# Shaping a helical minibinder against a phosphohydrolase

## The starting design

The starting design was an 89-residue helical minibinder, and its target was a phosphohydrolase from Hyphomicrobiales. The binder could not be placed reliably on the target, so none of its residues had assignable contacts. All structures and binding changes described here were computed, not observed in an experiment.

Target sequence: MQTLRGRMIDMVDPTPAEVDFRELADTLSTVNRYCGAALKPVSVALHTIIAFEAARDEVKPLVLLHDAHEARIGDITTPTKLALCEIAGMYPGGRVLMQQVLYEIARRHDRAIHTAAGLPLPTSAQHDEIKRADIIALRTERRDFLSPCAKAWAPDIEAAAPLRKVYRLRAAFDIADELYALFRAYLPALANASIGA

Starting binder sequence: GELRKLFKKFLKELKKYKDKEKIILVIVNFFVELHKIVDDKEFIKELEDVMMEYFKEADATSDEKDIRKALKKRVKKLKKLIEEYIKNQ

This is the structural model for those sequences.
Amino acid sequence: MQTLRGRMIDMVDPTPAEVDFRELADTLSTVNRYCGAALKPVSVALHTIIAFEAARDEVKPLVLLHDAHEARIGDITTPTKLALCEIAGMYPGGRVLMQQVLYEIARRHDRAIHTAAGLPLPTSAQHDEIKRADIIALRTERRDFLSPCAKAWAPDIEAAAPLRKVYRLRAAFDIADELYALFRAYLPALANASIGA
Amino acid sequence: GELRKLFKKFLKELKKYKDKEKIILVIVNFFVELHKIVDDKEFIKELEDVMMEYFKEADATSDEKDIRKALKKRVKKLKKLIEEYIKNQ
């Protein structure tokens, strides 16, 4: 796959050397959530900033990276993943295999990105904290960017309170600059390099 | 009969490997063989759901102890569902 800056990425076996965090921030600012089904375009970069603000301090660096693989493989929504698994069920063992293929492609990109950032992959407890921040971000985005819907979402989403801050649309480059500044401040590999420069 | 024998073989195969990729293949092969001897699609889907939950749990952690604990838990549930199915035949 060719990246925003014309570099080639191995989609099967991505490496840390291929990771450019300026490029990730720029690309994530142009990848839209909800398959574009929002009143206004909500980028993965904007979502990441909102989730970062919702996160507890000890997981903030991990939250910055939790959807970074979507710069490479796109935002494959949960309903789409579920549909792929169900359709794969026409083949014996296909539901389980498809679930694992979908997980494995994301995990390989996450491993490359986390290694380049100087972070381990999250523990089980850290995953729970990332999910909590993600749900708060989703609630905040629904309030600020999505059409009203009479049908309730999942109980954990409905139970979460949005952030008090109201978010507005901003130019993609402004969002990308903010995300990149957070990468430089919070990712160990970038924070150490900034100090040395 | 055949279902108990298949499950016993599956448990034996799971014990041979620690490598996640080989464990995935053992699990997939179990369902390939299950489809040859069981026609009850709802029962098969119920067992598939158990192993899909295993992968969700295993994929949420990098701690090998948690991954092994999740596998043991879900295999125990598979055994229970299989024994209940056989009892109700």
């Amino acid at each position: 796959m060719q990246t925003l800056r014309g570099r080639m990425i191995d989609m099967v076996d991505p490496t840390p050397a291929e990771v450019d965090f300026r490029e990730l921030a720029d690309t994530l600012s142009t990848v839209n959530r909800y398959c574009g089904a929002a009143l206004k375009p909500v980028s993965v970069a904007l979502h990441t900033i909102i989730a970062f603000e919702a996160a507890r301090d000890e997981v903030k660096p991990l939250v910055l990276l939790h959807d970074a693989h979507e710069a490479r493989i796109g935002d494959i929504t949960t309903p789409t993943k579920l549909a792929l698994c169900e359709i794969a069920g026409m083949y014996p063992g296909g539901r389980v295999l498809m679930q694992q293929v979908l997980y494995e492609i994301a995990r390989r990109h996450d491993r490359a990105i986390h290694t380049a950032a100087g972070l381990p992959l999250p523990t089980s407890a850290q995953h729970d904290e990332i999910k909590r921040a993600d749900i708060i971000a989703l609630r905040t985005e629904r309030r600020d960017f999505l059409s009203p819907c009479a049908k309730a979402w999942a109980p954990d989403i409905e139970a979460a309170a949005p952030l008090r801050k109201v978010y507005r649309l901003r130019a993609a480059f402004d969002i990308a600059d903010e995300l990149y500044a957070l990468f430089r401040a919070y990712l160990p590999a970038l924070a150490n390099a900034s100090i040395g420069a | 009969g055949e279902l108990r024998k298949l499950f016993k073989k599956f448990l034996k195969e799971l014990k041979k490997y620690k490598d996640k990729e080989k464990i995935i293949l053992v699990i997939v092969n179990f369902f390939v063989e299950l489809h040859k001897i069981v026609d009850d699609k709802e029962f098969i889907k119920e067992l598939e759901d158990v192993m899909m939950e295993y992968f969700k749990e295993a994929d949420a952690t990098s701690d090998e102890k948690d991954i092994r604990k999740a596998l043991k838990k879900r295999v125990k549930k598979l055994k229970k569902l299989i024994e209940e199915y056989i009892k109700n035949q």

Each mutant was made from the template, meaning the best design so far, and compared with it. Mutations were always in the binder.

## Helix 3 and neighbouring helix 2

The first mutant combined Glu48Gln and Phe55Lys in helix 3, neutralizing an acid and trading an aromatic ring for a positive charge. It was predicted to bind less avidly than the template. Its placement remained uncertain, and neither mutation could be blamed separately.

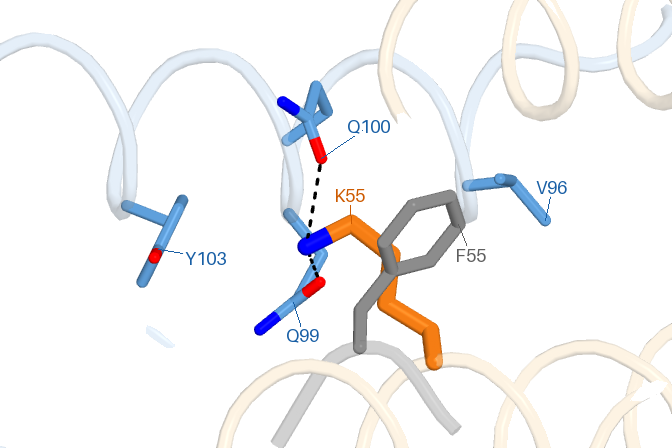
Phe55Lys beside target Val96, Gln99, Gln100 and Tyr103, with the old side chain gray, the new one orange and target residues blue. Each close-up shows one of several predicted models, with close polar atoms joined by dashes; the text goes by what most predictions agree on, which may be fewer bonds.

Met51Tyr and Met52Val replaced adjacent, flexible methionines in helix 3 with an aromatic and a branched side chain. With both in the binder, predicted affinity fell. No dependable pose emerged, though valine's low preference for helices may have contributed.

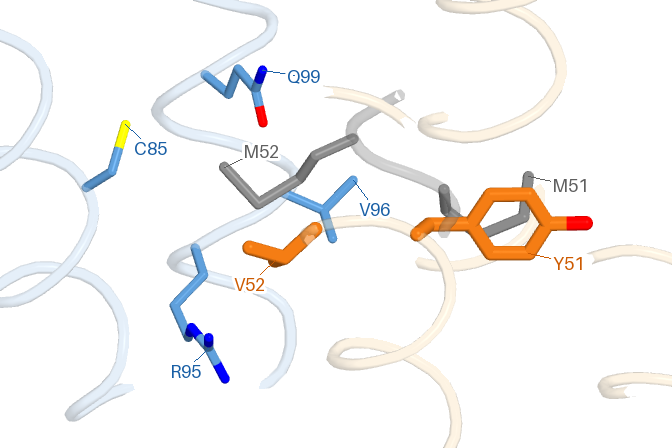
Met51Tyr and Met52Val with target Cys85, Arg95, Val96 and Gln99.

Met52Leu alone kept the position hydrophobic while changing its shape. The prediction was that it weakened binding. Contacts were unresolved, but leucine suits helices, suggesting that methionine's reach or flexibility mattered.

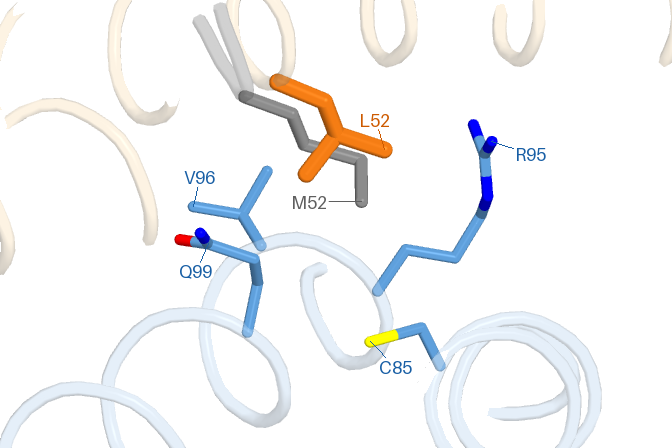
Met52Leu with target Cys85, Arg95, Val96 and Gln99.

Glu48Gln and Met52Lys made helix 3 more positive. Placed in the template, they shifted modelled binding unfavorably. The pose stayed unsettled, leaving the loss of methionine as just one possible cause.

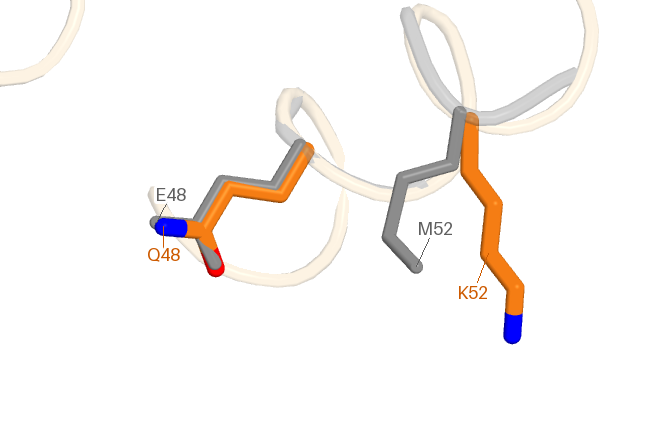
Glu48Gln and Met52Lys, with the old binder overlaid on the new pose and no target residue near enough to draw.

Met52Leu returned with Asp59Ile, which made a position late in helix 3 hydrophobic. This mutant was expected to bind less tightly than the template. It had no trustworthy pose, and since Met52Leu was unfavorable alone, isoleucine's effect remained unclear.

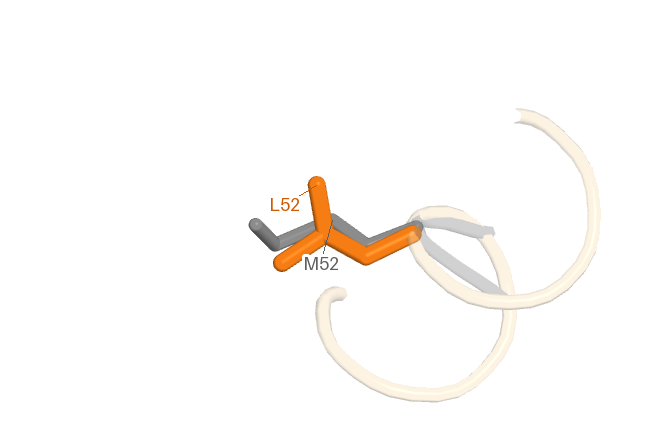
Met52Leu, with the old binder overlaid on the new pose and no target residue within drawing range.

Val28Tyr enlarged a helix 2 side chain, while Glu48Lys reversed a charge on helix 3. When both went in, computed affinity dropped. Without a reliable placement, the effects of bulk and charge could not be told apart.

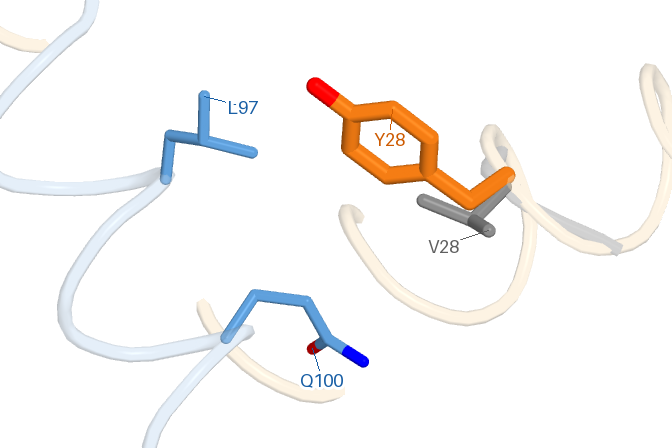
Val28Tyr with target Leu97 and Gln100, the old binder overlaid on the new pose.

Asp49Ala removed a carboxylate from helix 3. The forecast was weaker binding. No contacts could be assigned, but alanine favors helices, so losing the acid seemed a likelier cause than damaging the fold.

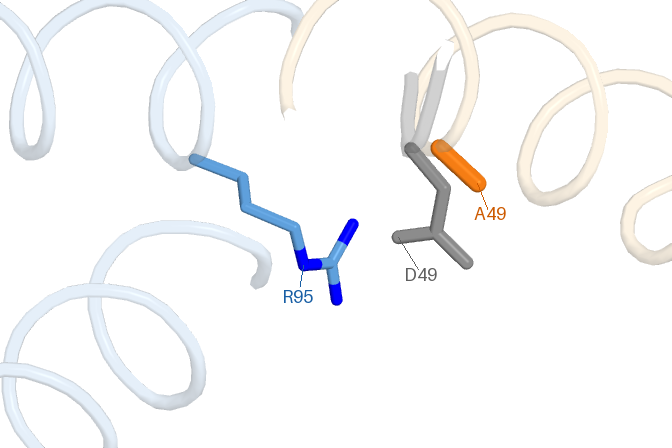
Asp49Ala with target Arg95.

Asp49Glu kept that charge on a side chain one carbon longer. It moved predicted binding in the unfavorable direction, again without a clear pose. Together, the two replacements suggested that both the charge and its position mattered.

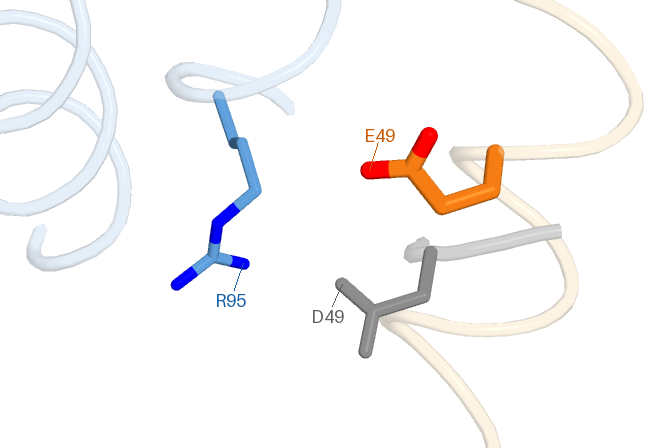
Asp49Glu with target Arg95.

## Where helix 3 meets the loop

Lys56Gln and Asp59Leu removed opposite charges about a helical turn apart. The mutant was predicted to hold the target less well than the template did. Its uncertain placement offered no explanation.

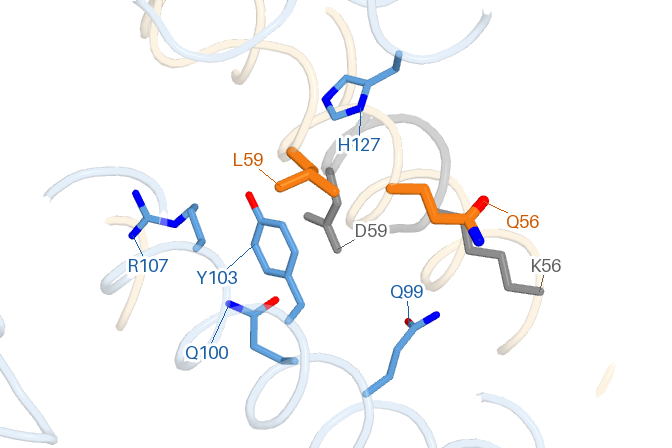
Lys56Gln and Asp59Leu with target Gln99, Gln100, Tyr103, Arg107 and His127.

Ala60Ser added a hydroxyl at the end of helix 3, and Ser62Glu put an acid in the following loop. With these in place, modelled affinity held about level. The pose was still undetermined, and neither mutation was kept.

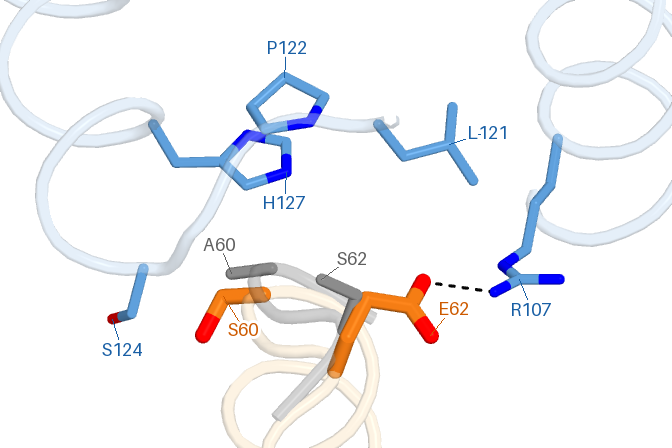
Ala60Ser and Ser62Glu with target Arg107, Leu121, Pro122, Ser124 and His127.

## Across the binder's helices

Met52Gln put a polar side chain of similar length in the middle of helix 3. The calculation indicated weaker binding, with no settled pose. Since leucine had also fallen short, this position probably needed reach and hydrophobicity together. The starting design remained the template.

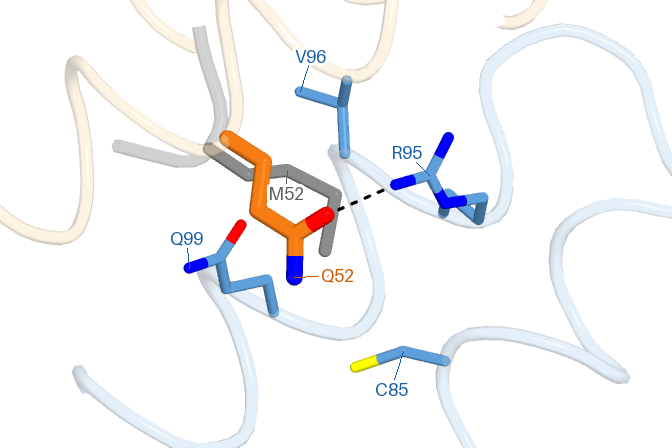
Met52Gln with target Cys85, Arg95, Val96 and Gln99.

Lys20Gln replaced a positive charge on helix 2 with a neutral amide. It shifted predicted binding favorably, and this mutant became the template. The binder could now be placed, although Gln20 made no persistent contact with the target. Direct contacts therefore did not explain the gain, which may have come from reducing the charge of a lysine-rich stretch.

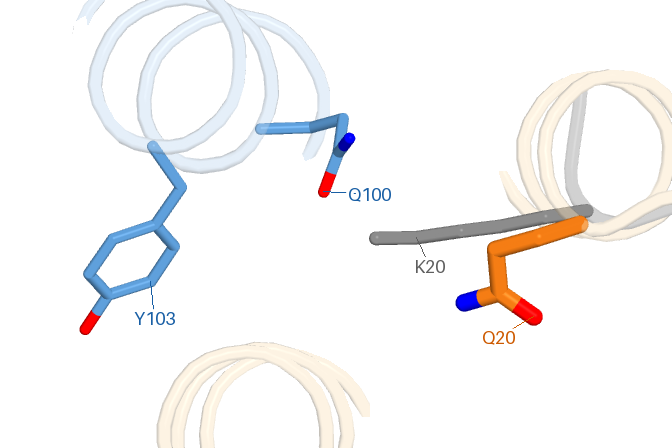
Lys20Gln with target Gln100 and Tyr103.

Lys45Arg and Asp59Tyr changed opposite ends of helix 3. Lys45 had formed a salt bridge with target Glu86 while lying against the like-charged target Arg95. Asp59 had rested on target Tyr103 and made a backbone hydrogen bond to target Arg107. With both mutations, computed affinity rose, and the pair was carried forward.

Arg45 kept lysine's partners. Tyr59 kept aspartate's contacts, added hydrogen bonds to target Gln100 and Glu104, and pressed against target Glu104 and Arg107. Elsewhere, binder Phe55 lost touch with target Gln99. Tyrosine's broad ring and polar tip plausibly suited this helix surface, although neither mutation was tested alone.

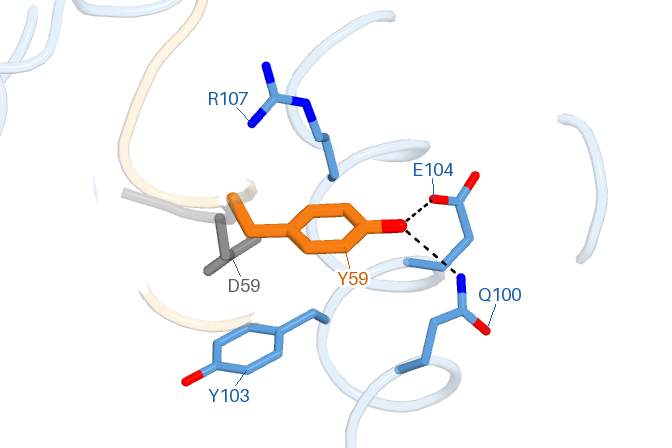
Asp59Tyr with target Gln100, Tyr103, Glu104 and Arg107.

The next mutant paired His35Ser in helix 2 with Leu78Gln in helix 4. His35 had leaned on Pro92 in a target loop, whereas Leu78 had no lasting target contact. The mutant was predicted to bind far more avidly than the template and replaced it.

Ser35 still met target Pro92, and Gln78 stayed out of steady contact. Binder Ile24 gained packing against target Val96 and Leu97, binder Phe31 moved from target Val96 to Gly93, and binder Met52 lost a backbone hydrogen bond to target Gln99. The smaller serine may have let helix 2 settle closer, but a contribution from Leu78Gln could not be excluded.

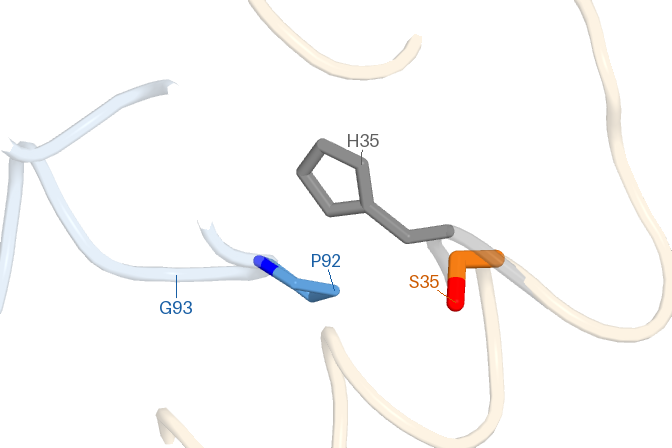
His35Ser with target Pro92 and Gly93.

## The polar edges of the interface

Arg45Lys and Ala60Lys put lysine at each end of helix 3. Arg45 had paired with target Glu86 beside target Arg95, and Ala60 had sat against target His127. The prediction was much weaker binding, so the template was retained.

Lys45 preserved arginine's contacts, and Lys60 still touched target His127, adding a backbone hydrogen bond to it. However, binder Tyr59 lost its hydrogen bonds to target Gln100 and Glu104, and binder Phe55 left target Tyr103. Accommodating a long side chain at position 60 may have displaced the helix, though the two mutations were not separated.

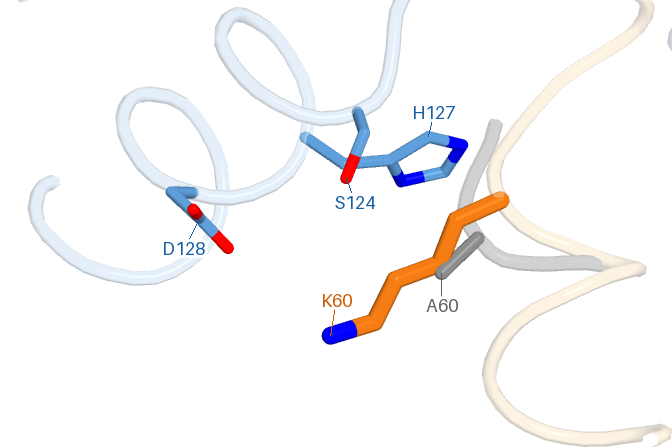
Ala60Lys with target Ser124, His127 and Asp128.

Ser62Ala removed a hydroxyl from the binder's loop. Serine had hydrogen-bonded to the backbone of target Leu121 and Pro122, nestled against Leu121, and shared a backbone-to-backbone hydrogen bond with Pro122. The mutation shifted modelled binding very unfavorably and was dropped.

Ala62 only grazed target Arg107 and Pro122. Binder Phe55 lost target Tyr103, while binder Met52 regained its backbone hydrogen bond to target Gln99. The hydroxyl probably anchored the loop in this pose. Ser62Glu had been tolerated alongside Ala60Ser, perhaps because the starting design had no settled anchor to lose.

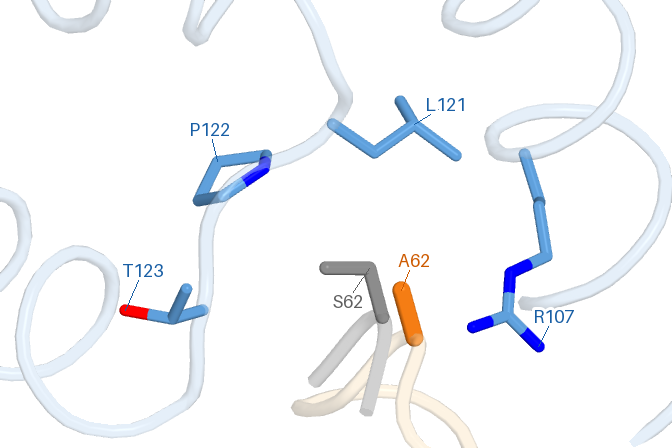
Ser62Ala with target Arg107, Leu121, Pro122 and Thr123.

Asp49Glu and Tyr59Lys were combined in helix 3. Asp49 had formed a salt bridge with target Arg95, and Tyr59 had engaged target Gln100, Tyr103, Glu104 and Arg107. With both mutations, predicted affinity fell steeply, and neither was kept. The binder could no longer be placed reliably. Asp49Glu had already been unfavorable alone, and replacing a ring with a positive charge near target Arg107 may have added to the cost.

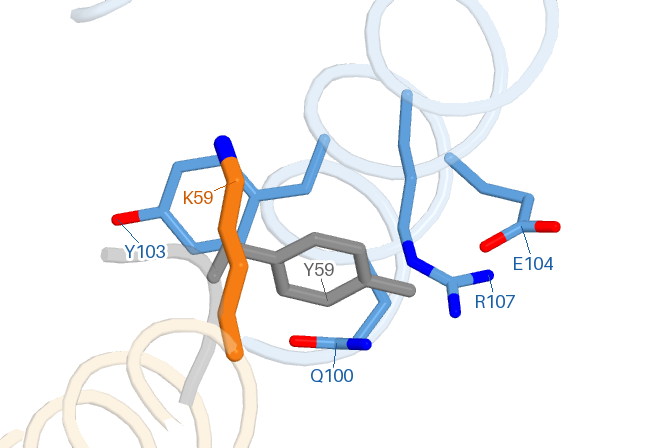
Tyr59Lys with target Gln100, Tyr103, Glu104 and Arg107.

## The whole interface

The best design carried Lys20Gln, His35Ser, Lys45Arg, Asp59Tyr and Leu78Gln. It had a confidently modelled interface and was predicted to bind far better than the start.

Final binder sequence: GELRKLFKKFLKELKKYKDQEKIILVIVNFFVELSKIVDDKEFIRELEDVMMEYFKEAYATSDEKDIRKALKKRVKKQKKLIEEYIKNQ

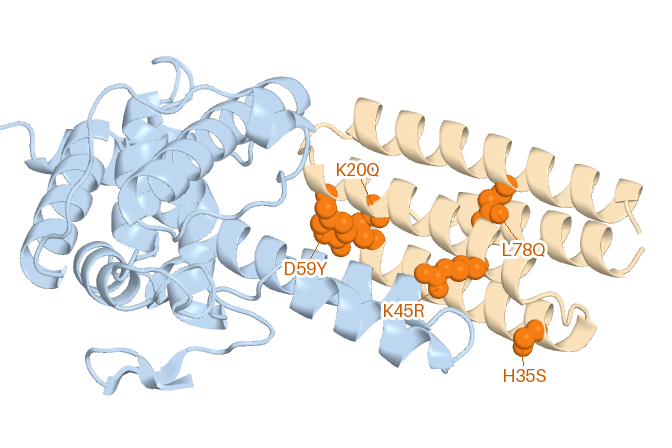
The final complex, with the target pale blue, the binder pale orange and side chains that differ from the start as orange spheres.

The predictions favored a hydrophobic centre, with binder Ile24, Val28, Met51, Met52 and Phe55 covering the patch around target Val96 and Leu97. At position 52, long, flexible methionine was preferred to leucine or glutamine. Beside this centre, binder Phe31 and a small Ser35 met the target's Pro92–Gly93 loop.

Around the centre, they favored matched polar chemistry: binder Glu48 and Asp49 against target Arg95, binder Arg45 against target Glu86, and binder Glu21 against target Arg108. Binder Tyr59 offered both a ring and a hydroxyl to the target helix, while binder Thr61 and Ser62 hydrogen-bonded to the target backbone in the stretch from Leu121 to Ser124. Neutral glutamine was preferred to lysine at binder position 20, despite lacking a steady partner.

The clearest changes to avoid were removing the Ser62 hydroxyl and replacing Met52 or Asp49. Lysine at binder positions 48, 55, 59 or 60 was also disfavored, though only paired mutations supported that warning.